# Mutating a minibinder against a Paracoccaceae DUF995 protein

Target, a DUF995 domain-containing protein from Paracoccaceae: MRNFLLFLCLLVQPAWAQDKPISPAEFEALVMGRTLMYSSASGEYGAEEYLEDRRVRWSYLDGECTDGRWFDADDQVCFVYDGIDVPQCWKFYLRNDKLMARFENNPTSAELYETRRRDQPLFCYGPEIGV

Starting binder, 90 residues: ESLEKKINRQKALIETAKSMIKKIKKALKSGNPKKIRKTGRTAPIVLPGVFTLEERKKTLNADEEVLKEVLEIVKKELEKHKKELKRLLQ

Backbone model:
């Protein structure tokens, strides 16, 4: 009489968990009143200051800032800058308590990674230097 | 990802490029160095991933000559998106 079968125990961790974008409301709660510094794949990219009434200021960290606003559109965070009314829409993700942003108008063209979060405003050097 | 979403993305990219071209042309026509410089700084903000690192460095301190170069880069980007939209529409 044959006694029987070997049990094969396969401990395979399913890889079904994927990051989901945070909502615009969750994004607002994280960034309000803060300045976030972002890097791209090629290094330090710039910083965004998040102000009341969903106003923003963007800087490439050279002392000059560009004013903009953001809004919620189709569960995306959409930005308009400097009178260009066509929005740049992003999805934001949390990775180890840091933001990652993917450009949704062209998803292969840009990703940004939060590197630093501060409560201090950007330094914005005005366009007029010495009257 | 649906074909409709791909089409809508290309339309948004086309409208952004057109708006940026209009702003660049207005700044060049004005001859105002502060407006030209500010416009050069706006272009990489509203067109993420379009400019190489070297191009972006130049746009941050644009004079008239550099802003004319930016105009040509954005015109090329516009035509790229128009071509892709035509492809998606058959």
């Amino acid at each position: 009489m044959r006694n029987f079968l070997l049990f094969l125990c396969l401990l395979v961790q399913p890889a079904w968990a994927q990051d989901k974008p945070i909502s615009p409301a969750e994004f607002e709660a994280l960034v309000m009143g803060r300045t976030l510094m972002y890097s791209s794949a090629s290094g330090e990219y710039g910083a965004e200051e998040y102000l009341e009434d969903r106003r923003v200021r963007w800087s490439y960290l050279d002392g000059e800032c560009t004013d903009g606003r953001w809004f919620d559109a189709d569960d995306q965070v959409c930005f308009v800058y400097d009178g260009i009314d066509v929005p740049q829409c992003w999805k934001f993700y949390l990775r180890n308590d840091k933001l990652m942003a993917r450009f949704e108008n062209n998803p292969t063209s840009a990703e940004l990674y939060e590197t630093r979060r501060r409560d201090q405003p950007l330094f914005c050097y005005g366009p007029e230097i010495g009257v | 990802e649906s074909l409709e979403k791909k089409i809508n993305r290309q339309k948004a990219l086309i409208e952004t490029a057109k708006s940026m071209i209009k702003k660049i042309k207005k700044a060049l026509k004005s001859g105002n160095p502060k407006k030209i410089r500010k416009t050069g700084r706006t272009a990489p903000i509203v067109l993420p991933g379009v400019f190489t690192l070297e191009e972006r460095k130049k746009t941050l301190n644009a004079d008239e000559e550099v802003l004319k170069e930016v105009l040509e880069i954005v015109k090329k980007e516009l035509e790229k998106h128009k071509k892709e939209l035509k492809r998606l529409l058959q």

The site on the target includes the strand residues Y45, W58, Y60's neighbour T66, Y81, Q88, W90 and F103, many of them aromatic. Loops add Y60 itself, the acidic D62 and E64, the hydrophobic I84 and V86, and a polar stretch from E104 to S109. The binder meets this surface with three helices and a loop.

All structures and outcomes here are computed predictions, with no binding experiment behind them. Each step mutates the parent sequence, meaning the best design so far, and is compared with it.

## Step 1: R9M, R41Q, G49Q

This triple mutant scores far below the parent sequence and yields no reliable pose. In the parent, binder R9 on helix 1 forms a salt bridge with target E104, and R41 on helix 2 pairs with target D62 and E64. Binder G49, in the loop, only grazes target S109 and A110. The mutations remove two positive charges and add bulk to the loop, so the cause cannot be assigned. All three are dropped.

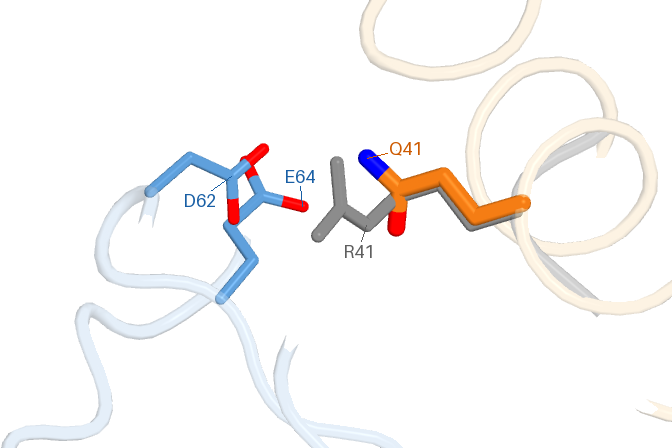
R41Q laid onto the parent's pose near target D62 and E64, with the old side chain gray, the new one orange and target residues blue. The close-ups each come from a single predicted structure, whose polar contacts are dashed; the text follows the consensus of the predictions, so the two can differ.

## Step 2: L53K

L53K scores above the parent sequence and is carried forward. The leucine, on binder helix 3, has no lasting contact with the target. Lysine lies against target S42 and hydrogen-bonds to its backbone. A long side chain with a donor at its tip probably suits this polar loop better than a hydrocarbon does.

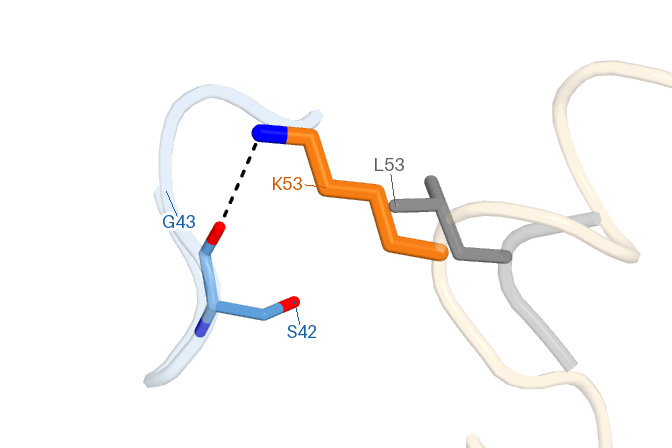
L53K beside target S42 and G43.

## Step 3: K23Q, V46T, R56I

Together these score above the parent sequence, and all three are kept. On binder helix 1, residue 23 trades a hydrogen bond to the backbone of target G83 for one to D85, and now rests on I84 and D85. On helix 2, residue 46 shifts from target I84 to V86. On helix 3, I56 keeps the arginine's contact with target Y60 but loses Y45.

Binder M20, K38 and T39 also gain contacts with target G83 or I84, while binder P44 loses its hold on target Y60. A better fit around the target's 83–86 loop may explain the gain, but no single mutation can be credited.

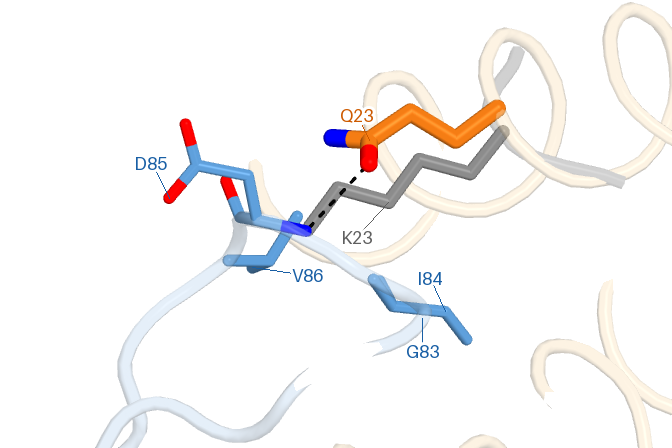
K23Q near target G83, I84, D85 and V86, with the old binder laid onto the new pose.

## Step 4: I45M, T46I, R87K

The combination scores far below the parent sequence and is discarded. Binder I45, on helix 2, sits among target W58, Y60 and Y81. Methionine keeps these and reaches T66 and I84, but the backbone hydrogen bonds to target Y60 and Q88 disappear. Binder residue 46 moves from target V86 to I84, which binder M20 and Q23 no longer touch. Binder residue 87, on helix 4, stays clear of the target. Crowding on helix 2 is plausible, though this step cannot separate the mutations.

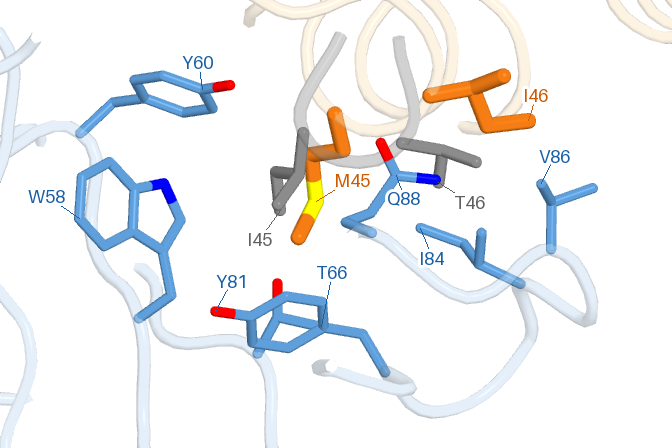
I45M and T46I among target W58, Y60, Y81, I84 and V86.

## Step 5: L13F, R41E, G49T

With these mutations the design scores far below the parent sequence, and no dependable complex is predicted. In the parent, binder L13 on helix 1 rests on target N105, and G49 is again barely involved. R41E puts a negative charge where arginine paired with target D62 and E64. Repulsion is a reasonable suspect, but the two other changes confound it. None is kept.

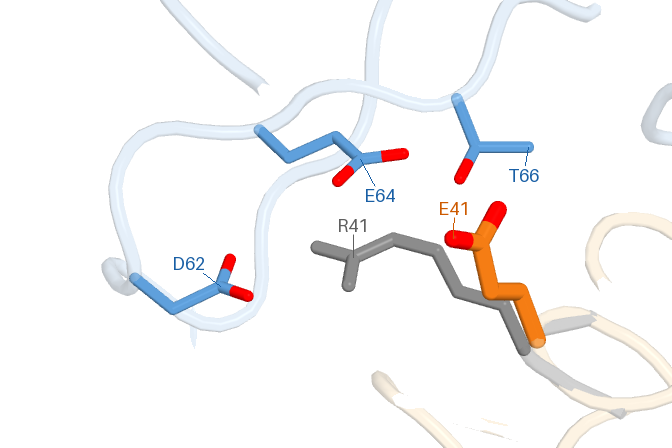
R41E laid onto the parent's pose near target D62, E64 and T66.

## Step 6: T46I

On its own, T46I scores far below the parent sequence, so threonine stays. Isoleucine leaves target V86 for I84 and Q88. Binder M20 loses target I84, and binder Q23 loses its packing and hydrogen bond with target D85. Isoleucine is larger than either threonine or the original valine, which suggests that space is limited here. This mutation alone could account for the drop in step 4.

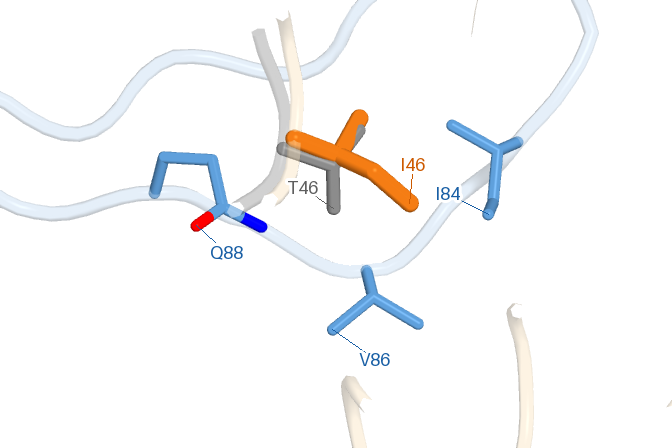
T46I beside target I84, V86 and Q88.

## Step 7: K35E

K35E scores level with the parent sequence and is not adopted. Neither side chain at this helix 2 position holds a contact with the target, which probably explains why reversing the charge is tolerated. Elsewhere, binder P44 regains target Y60 while M20 and Q23 lose target I84, to no net effect.

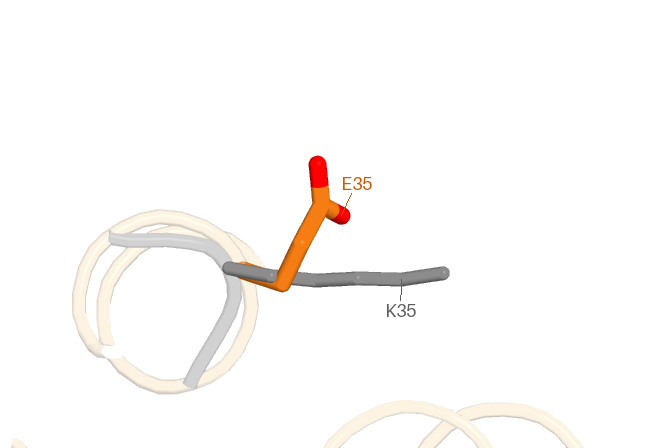
K35E with the old binder laid onto the new pose and no target residue near enough to draw.

## Step 8: R37H, R41Y, L60N

This set scores far below the parent sequence, and its placement on the target is uncertain. Binder R37 and R41, a turn apart on helix 2, both form salt bridges with target E64 in the parent. Binder L60, on helix 3, lies against target Y60 and D62. Tyrosine and a mostly neutral histidine are poor substitutes for those charges, and asparagine offers less nonpolar surface than leucine. Any of these could contribute, and all are dropped.

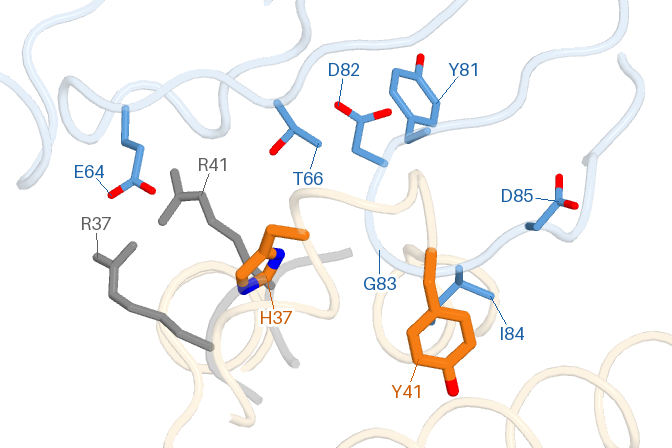
R41Y and R37H laid onto the parent's pose near target E64, T66 and Y81 through D85.

## Step 9: P44L

P44L scores above the parent sequence and joins it. The proline, on binder helix 2, only brushes target Y45 and Y60. Leucine packs against target Y60, and its backbone hydrogen-bonds to that residue. A larger nonpolar side chain suits an aromatic ring, and removing proline may also steady the helix.

Binder I45 gains target I84, while binder M20 and Q23 lose it, and Q23 loses its hydrogen bond to target D85. Similar losses accompany step 6, so they are unlikely to explain that drop by themselves.

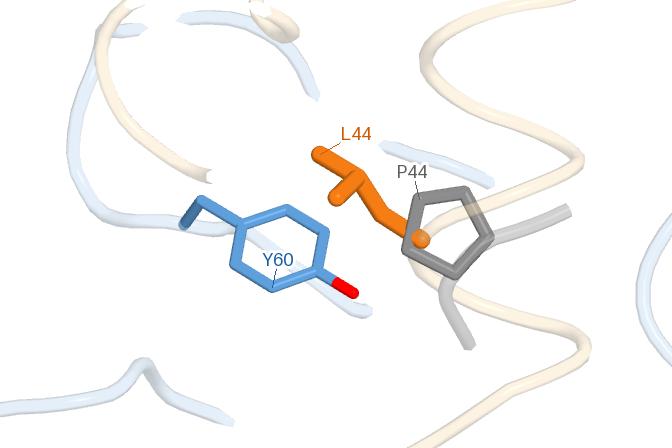
P44L against target Y60.

## Step 10: R37K

The score is essentially unchanged with R37K, and the parent sequence keeps arginine. Lysine preserves the salt bridge to target E64, so either basic side chain appears to serve at this binder position.

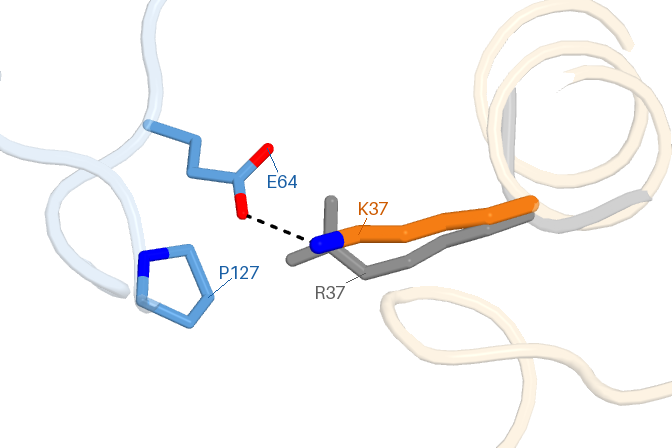
R37K near target E64 and P127.

## Step 11: I56L

I56L ties with the parent sequence and is set aside. Binder I56 now rests on target Y45, whereas leucine touches both Y45 and Y60. The two isomers are similarly hydrophobic, and the extra contact brings no predicted benefit.

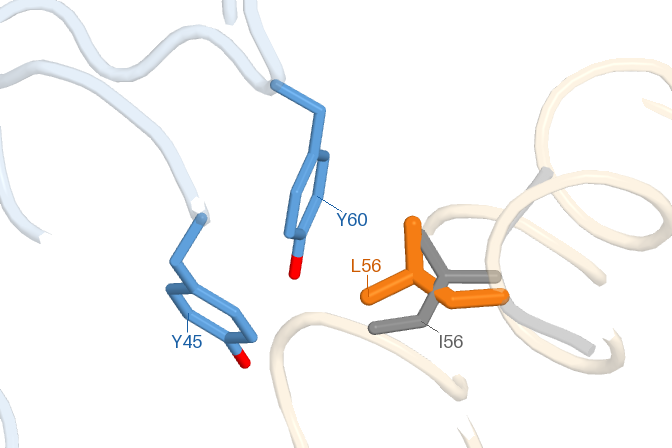
I56L beside target Y45 and Y60.

## Step 12: T42R

T42R scores about the same as the parent sequence, which retains threonine. On binder helix 2, T42 lies against target I84. Arginine keeps that contact and extends to G83, but its charge finds no salt-bridge partner.

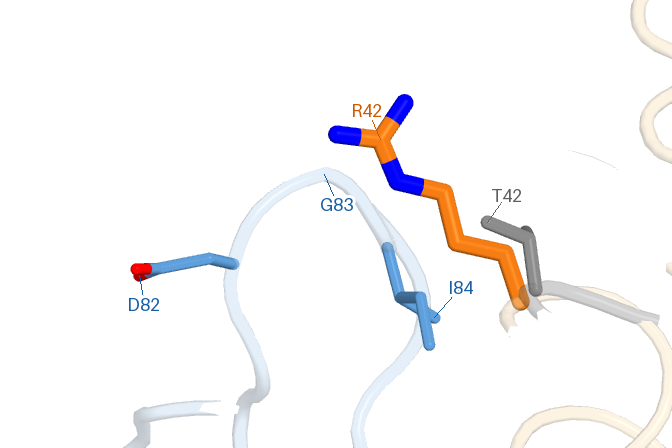
T42R near target D82, G83 and I84.

## Step 13: I45Q

I45Q scores on a par with the parent sequence and is not carried forward. Binder I45 nestles among target W58, Y60, T66, Y81 and I84. Glutamine keeps all of this packing except with Y60, and the backbone hydrogen bond to Y60 survives. It adds hydrogen bonds to target T66 and, through its backbone, Q88. These may offset the cost of placing a polar group in a largely hydrophobic pocket.

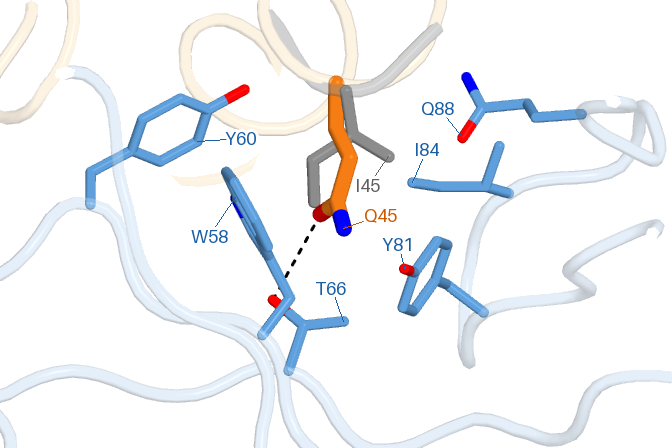
I45Q among target W58, Y60, T66, Y81, I84 and Q88.

## Step 14: T42F

T42F makes no real difference to the score, so the parent sequence stands. Like arginine, phenylalanine touches target G83 and I84. With small polar, charged and aromatic residues all scoring alike, binder position 42 seems to have spare room and little chemical preference.

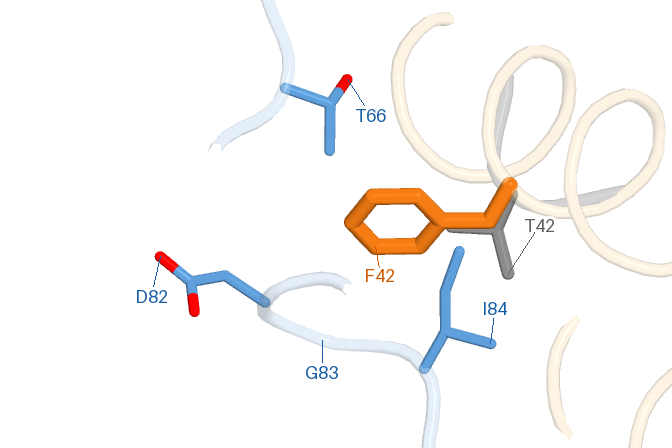
T42F near target T66, D82, G83 and I84.

## Step 15: I45L

The I45L variant scores level with the parent sequence, and isoleucine remains. Leucine gives up packing on target Y60 but holds W58, T66, Y81 and I84, along with the backbone hydrogen bond to Y60. The pocket appears to accept several side chains of about this size.

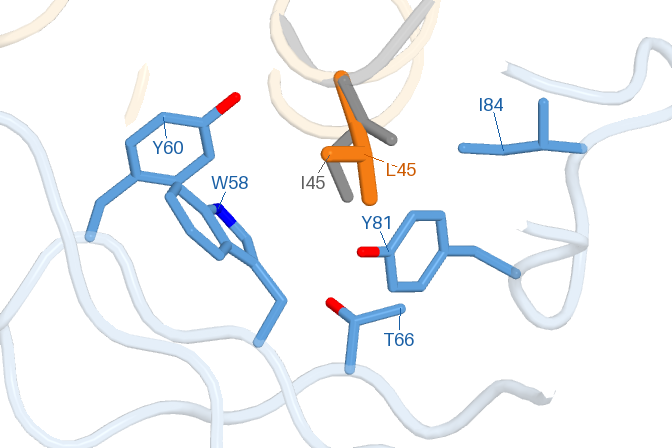
I45L among target W58, Y60, T66, Y81 and I84.

## Step 16: R41L

R41L scores far below the parent sequence, leaves no trustworthy pose, and is rejected. Binder R41 pairs with target D62 and E64 and lies along the E64 side chain. Leucine could supply nonpolar contact but cannot form either salt bridge. Every variant lacking R41 has lost its pose, and here that change is isolated. The arginine therefore seems to anchor the binder, and its removal could suffice to explain steps 1, 5 and 8.

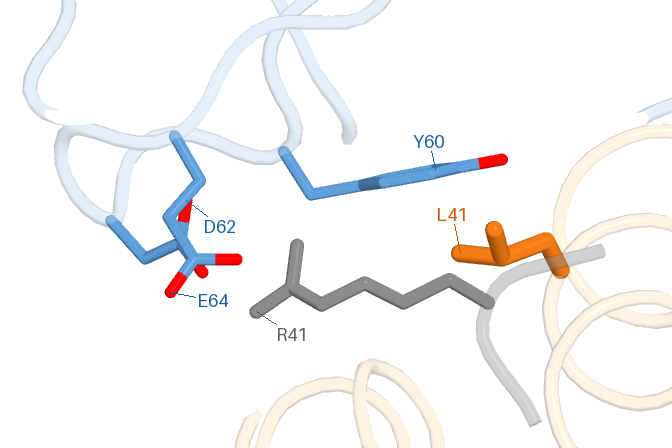
R41L near target Y60, D62 and E64.

## Step 17: R9L

R9L scores much like the parent sequence and is not retained. In this parent, binder R9 no longer pairs with target E104 and simply rests on N105 and P107. Leucine keeps the P107 contact, which suggests that the charge is dispensable here.

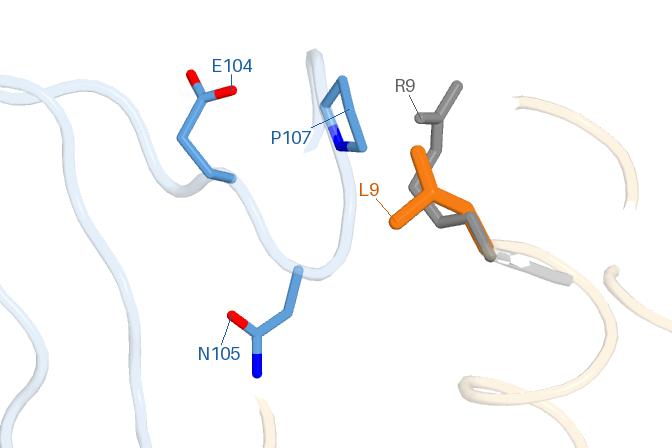
R9L near target E104, N105 and P107.

## Step 18: E77Q

With E77Q the score holds steady, and the parent sequence is left as it is. On binder helix 4, both glutamate and glutamine only skim target N106. Removing a charge this far out on the rim appears to matter little.

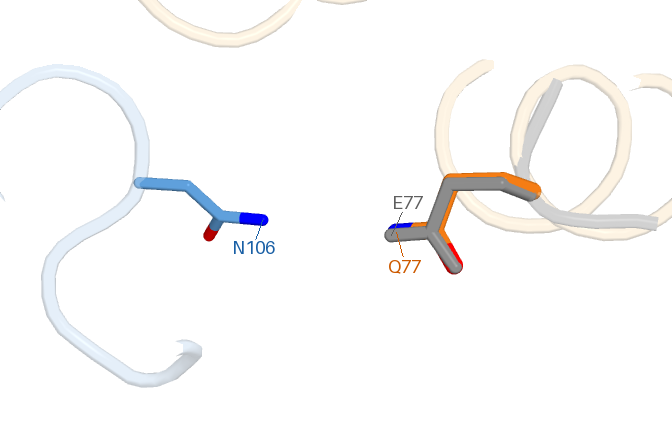
E77Q near target N106.

## Step 19: L13H

L13H scores far below the parent sequence and is discarded. Binder L13 rests on target N106, while histidine moves to N105. Binder P48 also loses its backbone hydrogen bond to target S109. A rigid, polar ring may fit poorly here and disturb how the nearby binder loop sits, though these small contact changes do not fully explain so large a drop.

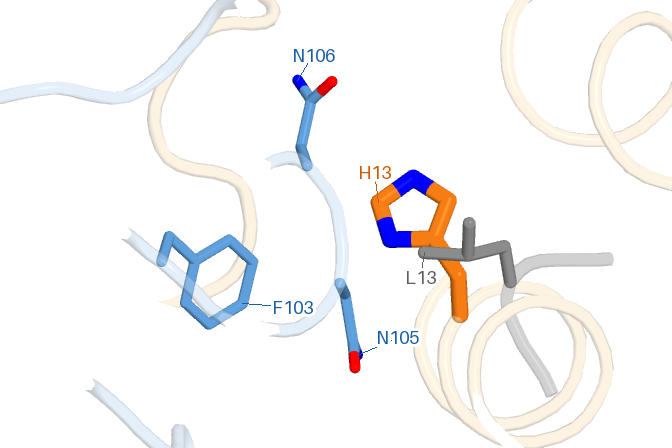
L13H near target F103, N105 and N106.

## The resulting design

The best design is the one from step 9, carrying K23Q, P44L, V46T, L53K and R56I. It scores far above the starting binder, and its interface is predicted with confidence.

Final binder: ESLEKKINRQKALIETAKSMIKQIKKALKSGNPKKIRKTGRTALITLPGVFTKEEIKKTLNADEEVLKEVLEIVKKELEKHKKELKRLLQ

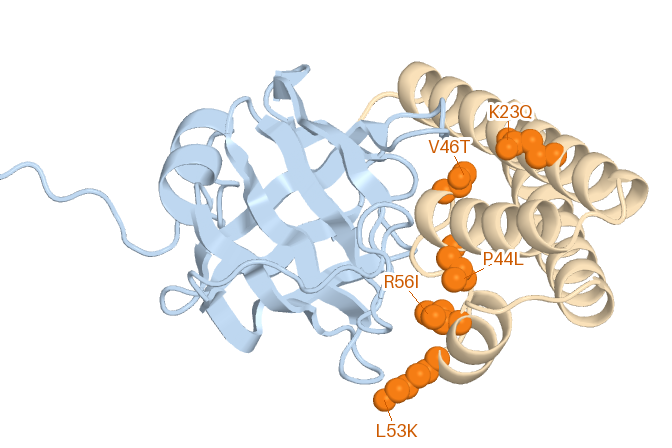
The final complex, with the target pale blue, the binder pale orange and side chains that differ from the start as orange spheres.

## What this target wants from a binder

The predictions favor arginine at binder position 41, facing target D62 and E64, with arginine or lysine at 37 also reaching E64. Beside this charged anchor, they favor covering the target's aromatic surface. Binder L44 and L60 lie on target Y60, isoleucine or leucine at 56 meets target Y45, and binder P48 sits on target W90 and F103. Binder position 45 takes a medium-sized side chain (isoleucine, leucine or glutamine) against target W58, T66 and Y81. Positions 48 and 60 were never varied alone, so their case rests on contacts.

At the edges, the predictions favor lysine at binder position 53, near target S42, and leucine at 13, against target N106. Binder positions 9, 35, 42 and 77 tolerate the changes tried, and extra contacts alone do not guarantee a higher score. The changes to avoid are removing R41, enlarging residue 46 to isoleucine, and placing histidine at 13.